# Mutating a minibinder against a Nonomuraea cyclase

The target, a cyclase from Nonomuraea or possibly one domain of it: MQRTLIVAKMDAANADAVAALFAKSDASELPHLIGASRRTLFRFHDLYFHLVEAGEDITDGLYKARSTELYKELNTGLSEFISPYDPNWREPKDAMATPFYHWEA

The starting minibinder, 85 residues long: GLKEIYEELKKYEDPDELIDAALKYIDAILAEGEEELAEEVAKAAVDVYIENSKGEKLYDRMNFYFDLFSKVEELVEKHRELRAQ

This is the structural model for those sequences.
């Protein structure tokens, strides 16, 4: 199981709008094209946490999906609400948390 | 060098024009076998985009990055195949 945690900024008042965008997108073929198995969004004050779980690294799936209308629709909708945590962000991995501990039962 | 390319890229405010300009440099650099320099030019184009857009929207930055780098990957594979023949 590969886990990707995106950390960004979001006005808490927009959480329902963001959830609706993902609900529509997740009912489509887009998560299958990307290879995502599970998505959980967390809010804490003005922070946005986006956990994606997949069987393998989703980077290749994201590159394949980027030109689809499904991806463009989602990205356009989200762009009104989500801003970088680090304004010096240069590449997608700069928005991703680094795992530093893992435990399983 | 990279500094001269960066200064030239700064002239392009439109994201599509910026990508096209960067890819012309990258294609030529890859023809000389300089994969590391090609990647540095791609990163410089991202820096220019961020400066032009003020960098306020996460998903707009991601879209630019993925559009540019998918095209860079295509050029890298093209030149690698030509060298293998």
């Amino acid at each position: 199981m590969q886990r990707t945690l995106i950390v960004a900024k979001m006005d808490a008042a927009n959480a329902d709008a963001v959830a609706a965008l993902f609900a529509k997108s997740d009912a489509s073929e887009l998560p299958h094209l990307i290879g995502a198995s599970r998505r959980t969004l967390f809010r804490f004050h003005d922070l946005y946490f986006h956990l994606v779980e997949a069987g393998e690294d989703i980077t290749d799936g994201l590159y394949k999906a980027r030109s689809t209308e499904l991806y463009k629709e989602l990205n356009t909708g989200l762009s009104e609400f989500i801003s970088p945590y680090d304004p010096n962000w240069r590449e997608p991995k700069d928005a991703m948390a680094t795992p530093f501990y893992h435990w399983e039962a | 060098g990279l500094k001269e390319i960066y200064e030239e890229l700064k002239k392009y405010e439109d994201p599509d024009e910026l990508i096209d300009a960067a890819l012309k440099y990258i294609d030529a650099i890859l023809a000389e076998g300089e994969e590391e320099l090609a990647e540095e030019v791609a990163k410089a184009a991202v820096d220019v985009y961020i400066e032009n857009s003020k960098g306020e929207k996460l998903y707009d930055r991601m879209n630019f990055y993925f559009d540019l780098f998918s095209k860079v990957e295509e050029l890298v594979e093209k030149h690698r195949e030509l060298r293998a023949q």

The site of interest includes the target's helical residues Leu62, Tyr63, Arg66 and Asn75 to Glu80, and its strand residues Tyr48 and His50. Target loops contribute Ile82 to Pro84 and Trp89 to Glu91, followed by the helical Pro92 and Ala95.

All structures and binding outcomes here are computed, and none has been measured. Mutations are always in the binder, and each mutant is compared with the baseline, the best design so far. The first baseline is the starting design, which the model cannot place reliably on the target.

## Ile50Glu/Leu58Met/Tyr59Phe/Phe66Tyr

Helix 3 gains a charge at position 50, while three conservative swaps alter helix 4. None of the original residues has a known partner.

Predicted binding is weaker, and the mutant's placement is also uncertain. With no contacts to compare, the loss cannot be assigned to one mutation.

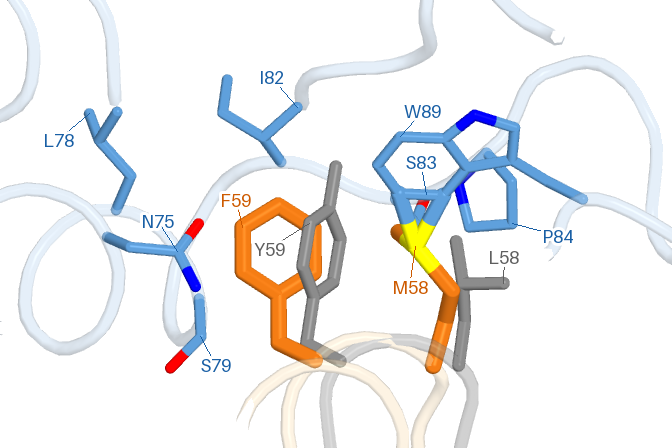
Leu58Met and Tyr59Phe, superposed near target Asn75, Ile82 and Trp89, with old side chains gray, new ones orange and target residues blue. Only one of the repeated predictions is pictured each time, with dashes for its possible hydrogen bonds; the text goes by what most predictions agree on, which may be fewer bonds.

## Asp60Ala/Ser70Asp

Helix 4 loses one carboxylate and gains another farther along. Neither Asp60 nor Ser70 has established contacts.

Predicted binding is essentially unchanged, and the baseline stays. In the mutant, Ala60 grazes target Ser79, while Asp70 packs against target Arg66 and forms a salt bridge with it. The charges are complementary, but a plausible ion pair does not guarantee an overall gain.

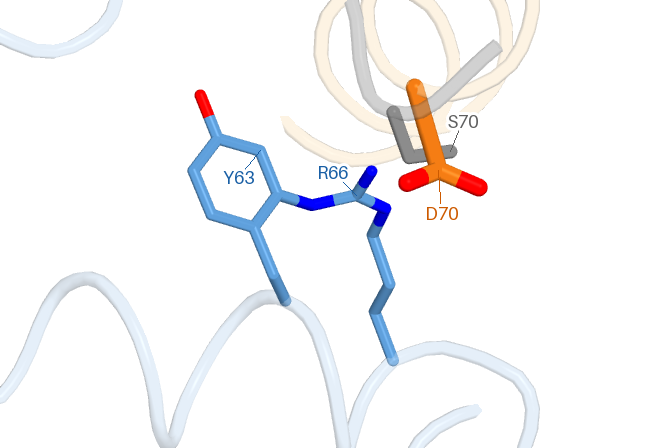
Ser70Asp beside target Tyr63 and Arg66.

## Ile50Pro/Leu58Trp/Asp60His/Arg61Tyr

Proline enters helix 3 and three aromatic rings enter helix 4, all replacing residues with undefined contacts.

The combination is predicted to be deleterious, and no dependable pose emerges. Proline lacks the amide hydrogen that a helix uses for hydrogen bonding, so it may contribute, as may the added bulk.

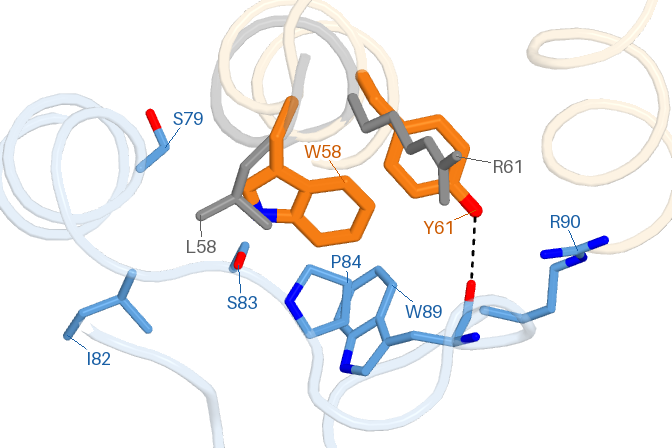
Leu58Trp and Arg61Tyr, superposed near target Ile82, Pro84 and Trp89.

## Ile50Asp/Asn63Val/Phe66Tyr/Phe69Ile

Position 50 becomes acidic, and helix 4 takes two beta-branched residues and an extra hydroxyl. What the old side chains touch is unknown.

Predicted binding is reduced, with docking still unresolved. Aspartate and valine are both relatively poor helix formers, which is one possible cause.

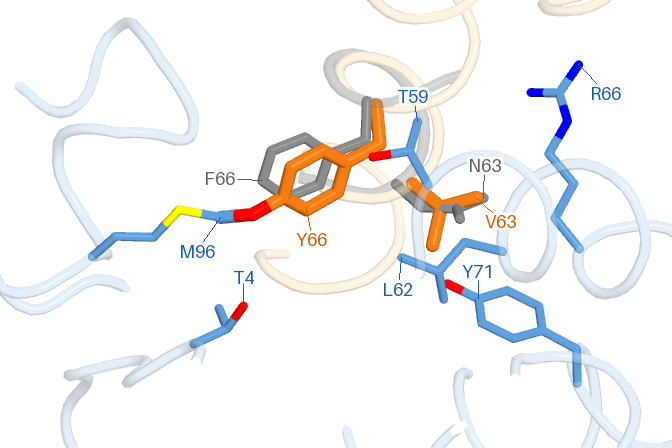
Phe66Tyr and Asn63Val, superposed near target Leu62, Arg66 and Tyr71.

## Leu58Ser/Arg61Asn/Met62Trp/Phe69Met

Two helix 4 residues become small and polar, and two other hydrophobic residues change shape. The baseline offers no trustworthy contacts for any of them.

These mutations are predicted to be roughly neutral and are not kept. Ser58 and Asn61 hydrogen-bond to the backbone of target Pro84 and Pro87, respectively. Trp62 hydrogen-bonds to target Asn75 and lies against Ser79, Ile82, Ser83 and Pro84, while binder Met69 brushes target Arg66. The contacts look reasonable and do not explain the lack of gain.

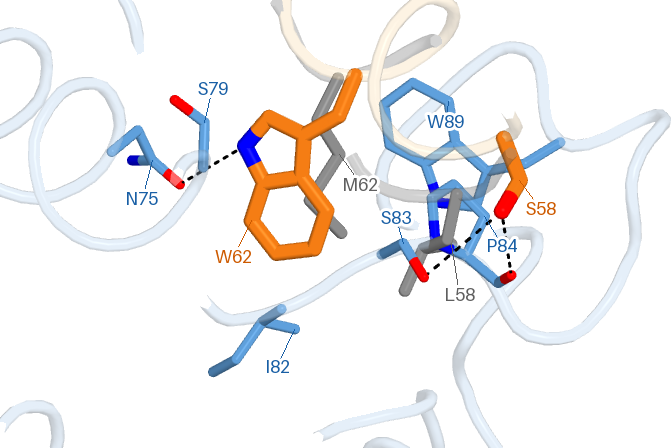
Met62Trp and Leu58Ser, superposed near target Asn75, Ile82 and Pro84.

## Ile50Val/Tyr65Val

Valine trims a methylene group from position 50 in helix 3 and replaces a whole ring in helix 4. Neither original residue has an assigned partner.

The mutant has weaker predicted binding and no convincing orientation. Both mutations remove surface that could be buried, though the cause remains uncertain.

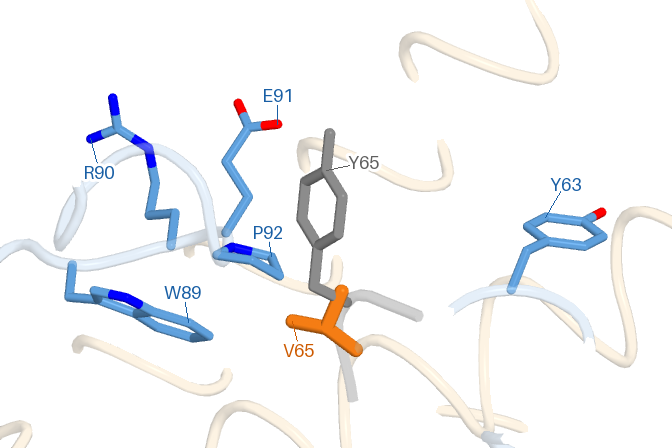
Tyr65Val near target Trp89, Glu91 and Pro92.

## Asp47Trp/Ile50Glu/Tyr59Leu/Asp67Glu

Helix 3 trades an acid for a ring and a hydrophobic residue for an acid. In helix 4, a tyrosine becomes aliphatic and an acid lengthens. The old contacts are undetermined.

Predicted binding falls, and the complex remains ill defined. Every mutant so far that replaces binder Ile50 has lost ground, but always with other mutations present.

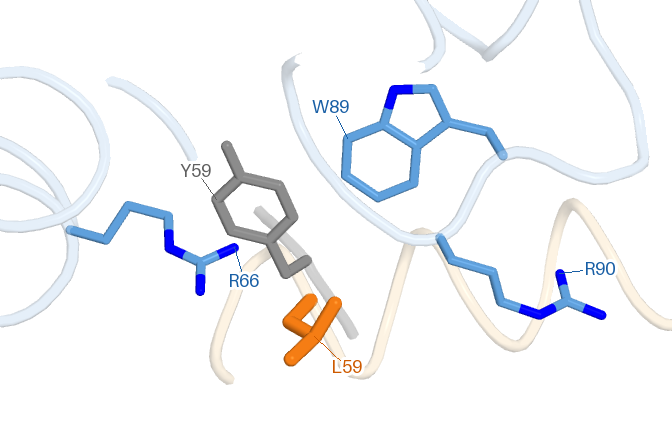
Tyr59Leu, superposed near target Arg66, Trp89 and Arg90.

## Leu58Ser/Phe66Asp

Two hydrophobic residues in helix 4, neither with known contacts, become short and polar.

This pair is predicted to be deleterious and yields no reliable pose. Leu58Ser also appeared in a neutral mutant, which casts some suspicion on Phe66Asp, although the accompanying mutations differ.

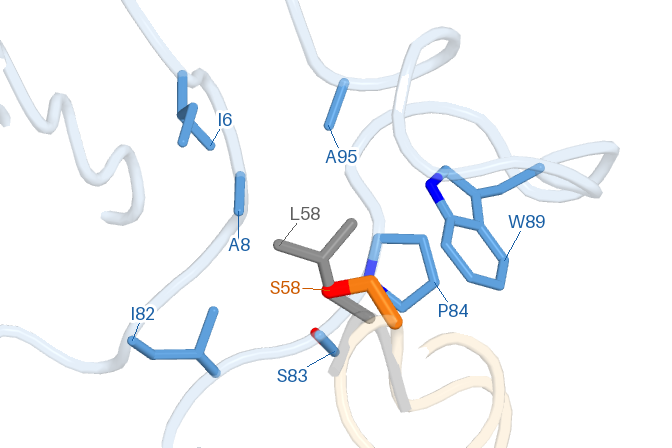
Leu58Ser near target Ile82, Pro84, Trp89 and Ala95.

## Leu58Tyr/Asp67Tyr

Tyrosines replace a leucine and an aspartate in helix 4, where the baseline's contacts are unsettled.

Predicted binding is weaker, and the binder still cannot be placed. Large rings need room to pack, but there is no dependable structure to show whether these have it.

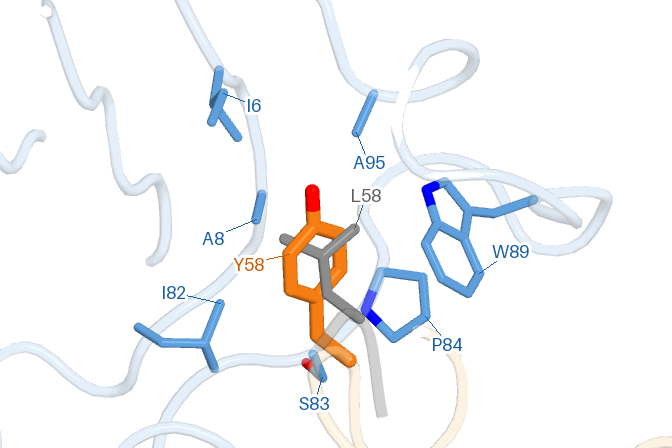
Leu58Tyr near target Ile6, Ile82, Trp89 and Ala95.

## Gly55Thr/Tyr59Arg/Asn63Asp/Phe69Met

A loop glycine gains a side chain, and helix 4 loses two rings while gaining opposite charges. No partners are known for the original residues.

The result is reduced predicted binding, again without a credible pose. Lost aromatic surface or a stiffer loop could be responsible.

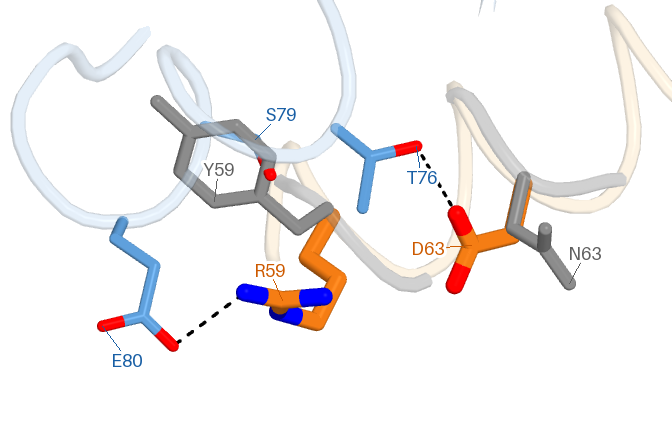
Tyr59Arg and Asn63Asp, superposed near target Thr76, Ser79 and Glu80.

## Tyr65Met/Phe69Ile

Two aromatic residues a turn apart in helix 4, both without defined contacts, become aliphatic.

Predicted binding declines, and placement stays uncertain. The new side chains are still hydrophobic, so ring shape or size may matter at one or both positions.

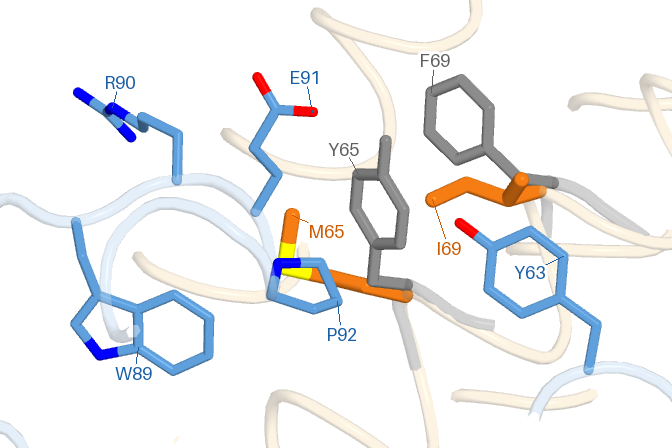
Tyr65Met and Phe69Ile near target Tyr63, Trp89 and Pro92.

## Val46Ile/Gly55Ser/Glu56Tyr/Met62Gly

Helix 3 gains a little bulk, the following loop gains two hydroxyls, and helix 4 loses a side chain. The old residues have no established contacts.

Predicted binding is about the same, so the baseline is retained. Neither design docks convincingly, which makes this poor evidence that the positions are tolerant.

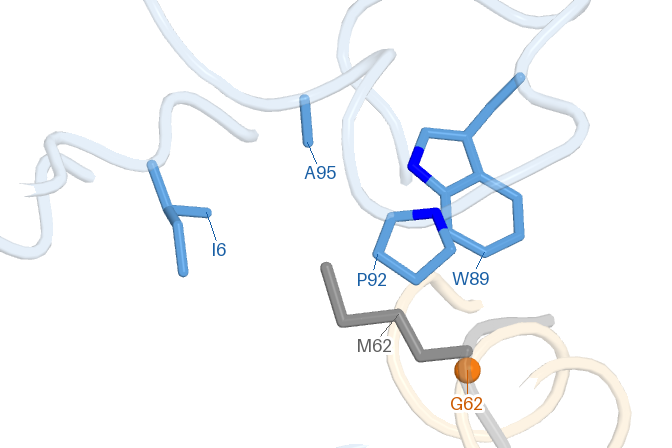
Met62Gly near target Ile6, Trp89, Pro92 and Ala95.

## Glu56Lys/Leu58Val/Phe66Met/Glu73Asp

A loop charge is reversed, and three helix 4 side chains shrink. Their baseline partners are unknown.

The set is predicted to be deleterious, and no firm pose appears to explain why. Replacing binder Phe66 has so far always accompanied a loss, though never as a lone mutation.

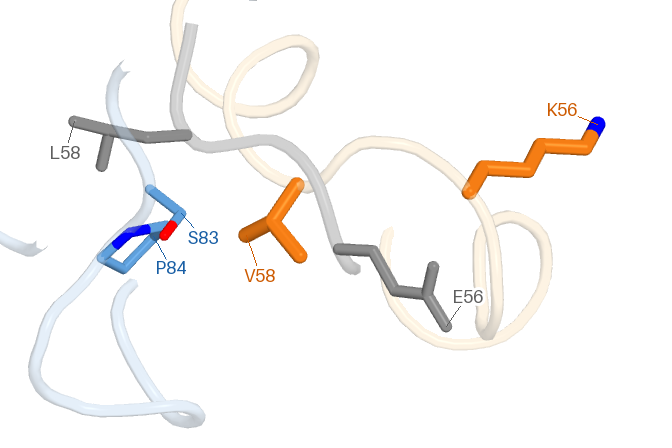
Leu58Val and Glu56Lys, superposed near target Ser83 and Pro84.

## Val46Lys/Gly55Val/Tyr59Ile/Phe66Leu

Helix 3 gains a positive charge, the loop glycine becomes branched, and two helix 4 rings become aliphatic. None of the four has reliable baseline contacts.

Predicted binding is reduced, with the orientation still in doubt. As with Tyr65Met/Phe69Ile, hydrophobic side chains may be inadequate substitutes for rings.

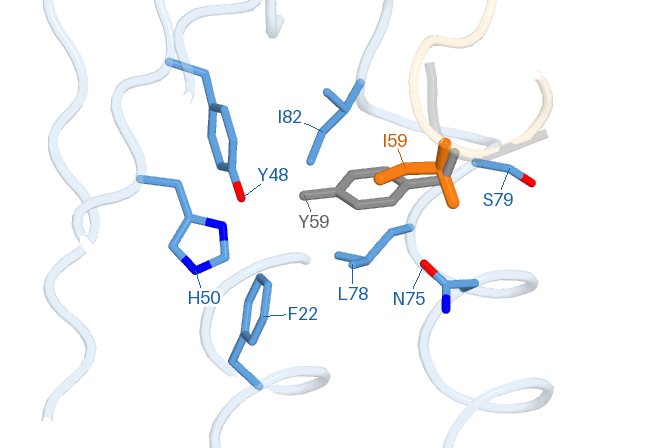
Tyr59Ile near target Tyr48, His50, Leu78 and Ile82.

## Lys57Tyr/Arg61Asn

Two long, positive side chains become neutral, one in the loop and one early in helix 4. Neither has a known partner.

Predicted binding is much stronger, and this mutant becomes the baseline. It has a defined pose, with Tyr57 packing against target Ser79 and Glu80, and Asn61 against target Trp89. A compact asparagine may fit beside that indole ring better than arginine does. Neither mutation is tested alone, however, and Arg61Asn was also part of an earlier neutral mutant, so context seems to matter.

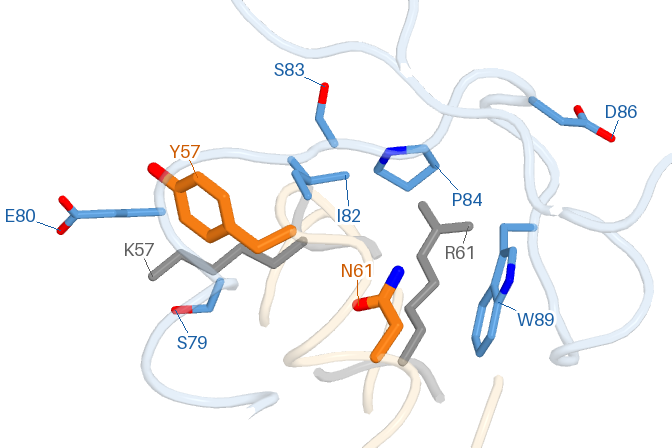
Lys57Tyr and Arg61Asn beside target Ser79, Glu80 and Trp89.

## Ala28Pro/Ser53Thr/Tyr57Lys/Ser70Gly

Ala28 in helix 2 and Ser53 in helix 3 make no steady contact with the target. Tyr57, which reverts to lysine, rests on target Ser79 and Glu80. Ser70, which loses its side chain, packs against target Arg66.

Predicted binding is improved, and all four mutations pass into the new baseline. Lys57 keeps the packing on target Ser79 and adds a salt bridge to Glu80. Gly70 only grazes target Tyr63 and Arg66, while Pro28 and Thr53 make no steady contact. Elsewhere, binder Tyr65 gains packing on target Trp89, and binder Phe69 on target Tyr63.

The salt bridge may help, and glycine may let helix 4 settle closer, but neither effect is isolated. Tyr57 is evidently dispensable in this setting, which points toward Asn61 as a contributor to the previous gain.

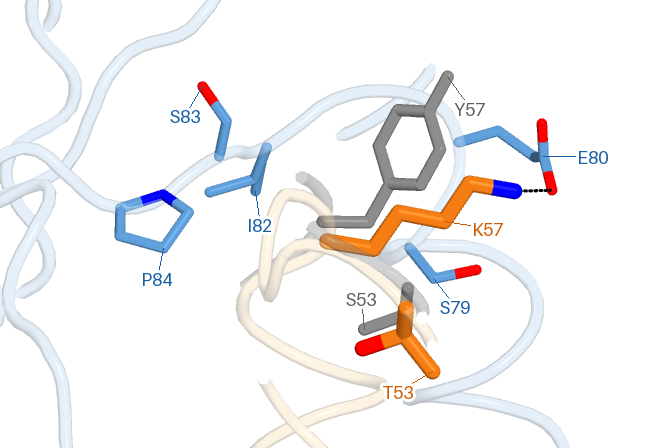
Tyr57Lys and Ser53Thr, with target Ser79, Glu80 and Ile82.

## Tyr59Gln/Tyr65Glu

Two helix 4 tyrosines give way to flexible polar residues. Binder Tyr59 hydrogen-bonds to target Tyr48 and His50 and packs against Tyr48, Asn75, Leu78, Ser79 and Ile82. Binder Tyr65 lies on target Trp89, Glu91 and Pro92.

Predicted binding is far weaker, and the defined pose is lost. The baseline stays. Glutamine can hydrogen-bond but probably cannot match tyrosine's reach and flat packing surface, while Glu65 would bring a negative charge near target Glu91. Either could account for the loss. Earlier mutants replacing these tyrosines also fared worse, even with hydrophobic substitutes.

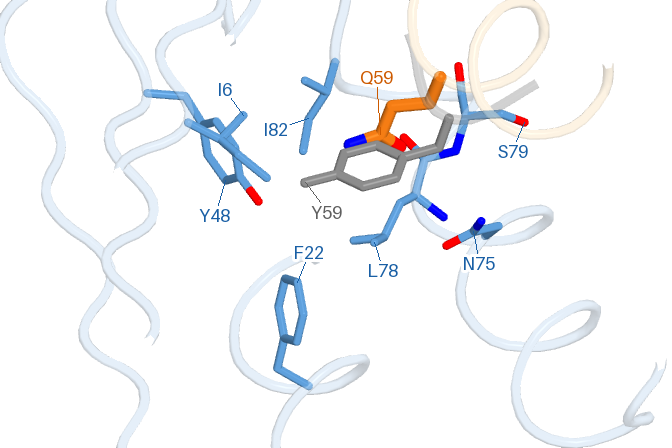
Tyr59Gln, superposed on the baseline pose near target Tyr48, Leu78 and Ile82.

## Glu56Lys/Asn61Phe

Loop residue Glu56, which lightly touches target Ile82, Ser83 and Pro84, reverses its charge. Asn61, which packs on target Trp89, becomes a large hydrophobic ring.

The pair is predicted to be strongly deleterious and is not kept. Lys56 makes the same faint contacts, while Phe61 spreads across target Trp89, Arg90 and Glu91. New backbone hydrogen bonds link binder Gly55 to target Trp89, and binder Tyr59 and Asp60 to target Ser79. However, binder Val46, Ile50 and Leu58 lose their packing on target Arg90, Trp89 and Ala95, respectively.

The ring may wedge the binder off this loop, which would fit the earlier loss with a mutant containing Arg61Tyr. The charge reversal cannot be excluded, since both mutants carrying Glu56Lys fare worse.

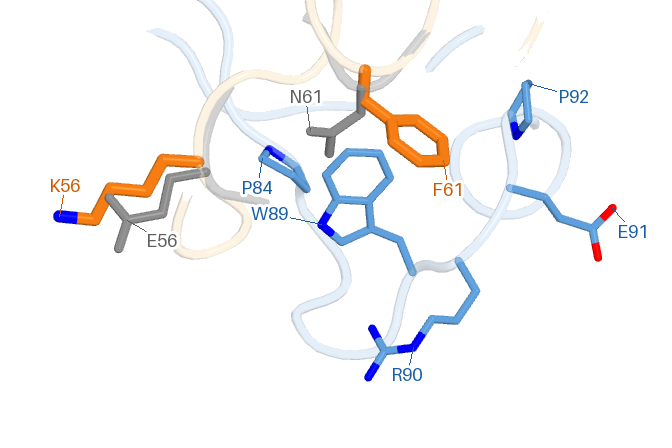
Asn61Phe and Glu56Lys beside target Pro84, Trp89, Arg90 and Glu91.

## The best design

The best design overall carries Ala28Pro/Ser53Thr/Arg61Asn/Ser70Gly relative to the start, with position 57 back at lysine. Its predicted binding is far stronger than the starting design's, and its interface is modelled with confidence.

Its sequence: GLKEIYEELKKYEDPDELIDAALKYIDPILAEGEEELAEEVAKAAVDVYIENTKGEKLYDNMNFYFDLFGKVEELVEKHRELRAQ

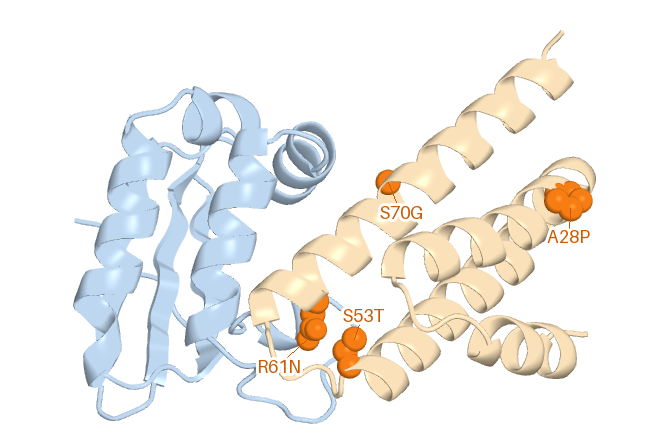
The whole final complex, with the target pale blue, the binder pale orange and side chains that differ from the start as orange spheres.

## What this target wants from a binder

The predictions favor an interface carried by helix 4. Binder position 59 suits tyrosine, whose ring packs among target Leu78 and Ile82 while its hydroxyl can reach Tyr48 and His50. Position 58 suits leucine, which packs on target Ile82 to Pro84, Trp89 and Ala95 and makes a backbone-to-backbone hydrogen bond with Ile82.

Farther along, aromatic side chains are favored. Binder Tyr65 covers target Trp89, Glu91 and Pro92, binder Phe66 meets target Leu62, Tyr63 and Pro92, and binder Phe69 also rests on target Tyr63. Binder Met62 adds hydrophobic packing on target Pro92.

Around target Trp89 and Arg90, the predictions favor a compact asparagine at binder position 61, with hydrophobic Val46 and Ile50 packing in from helix 3. Polar pairs complete the interface. Binder Asp47, Lys57 and Glu74 form salt bridges with target Arg90, Glu80 and Arg66, respectively, and binder Asp60 and Asn63 hydrogen-bond to target Ser79 and Asn75.

The predictions argue against replacing the rings at binder positions 59, 65 and 66, replacing Ile50, putting a bulky residue at 61 or, less clearly, lysine at 56. Because every mutant combines mutations, these preferences are inferences, and a new contact is best judged together with the packing it may displace.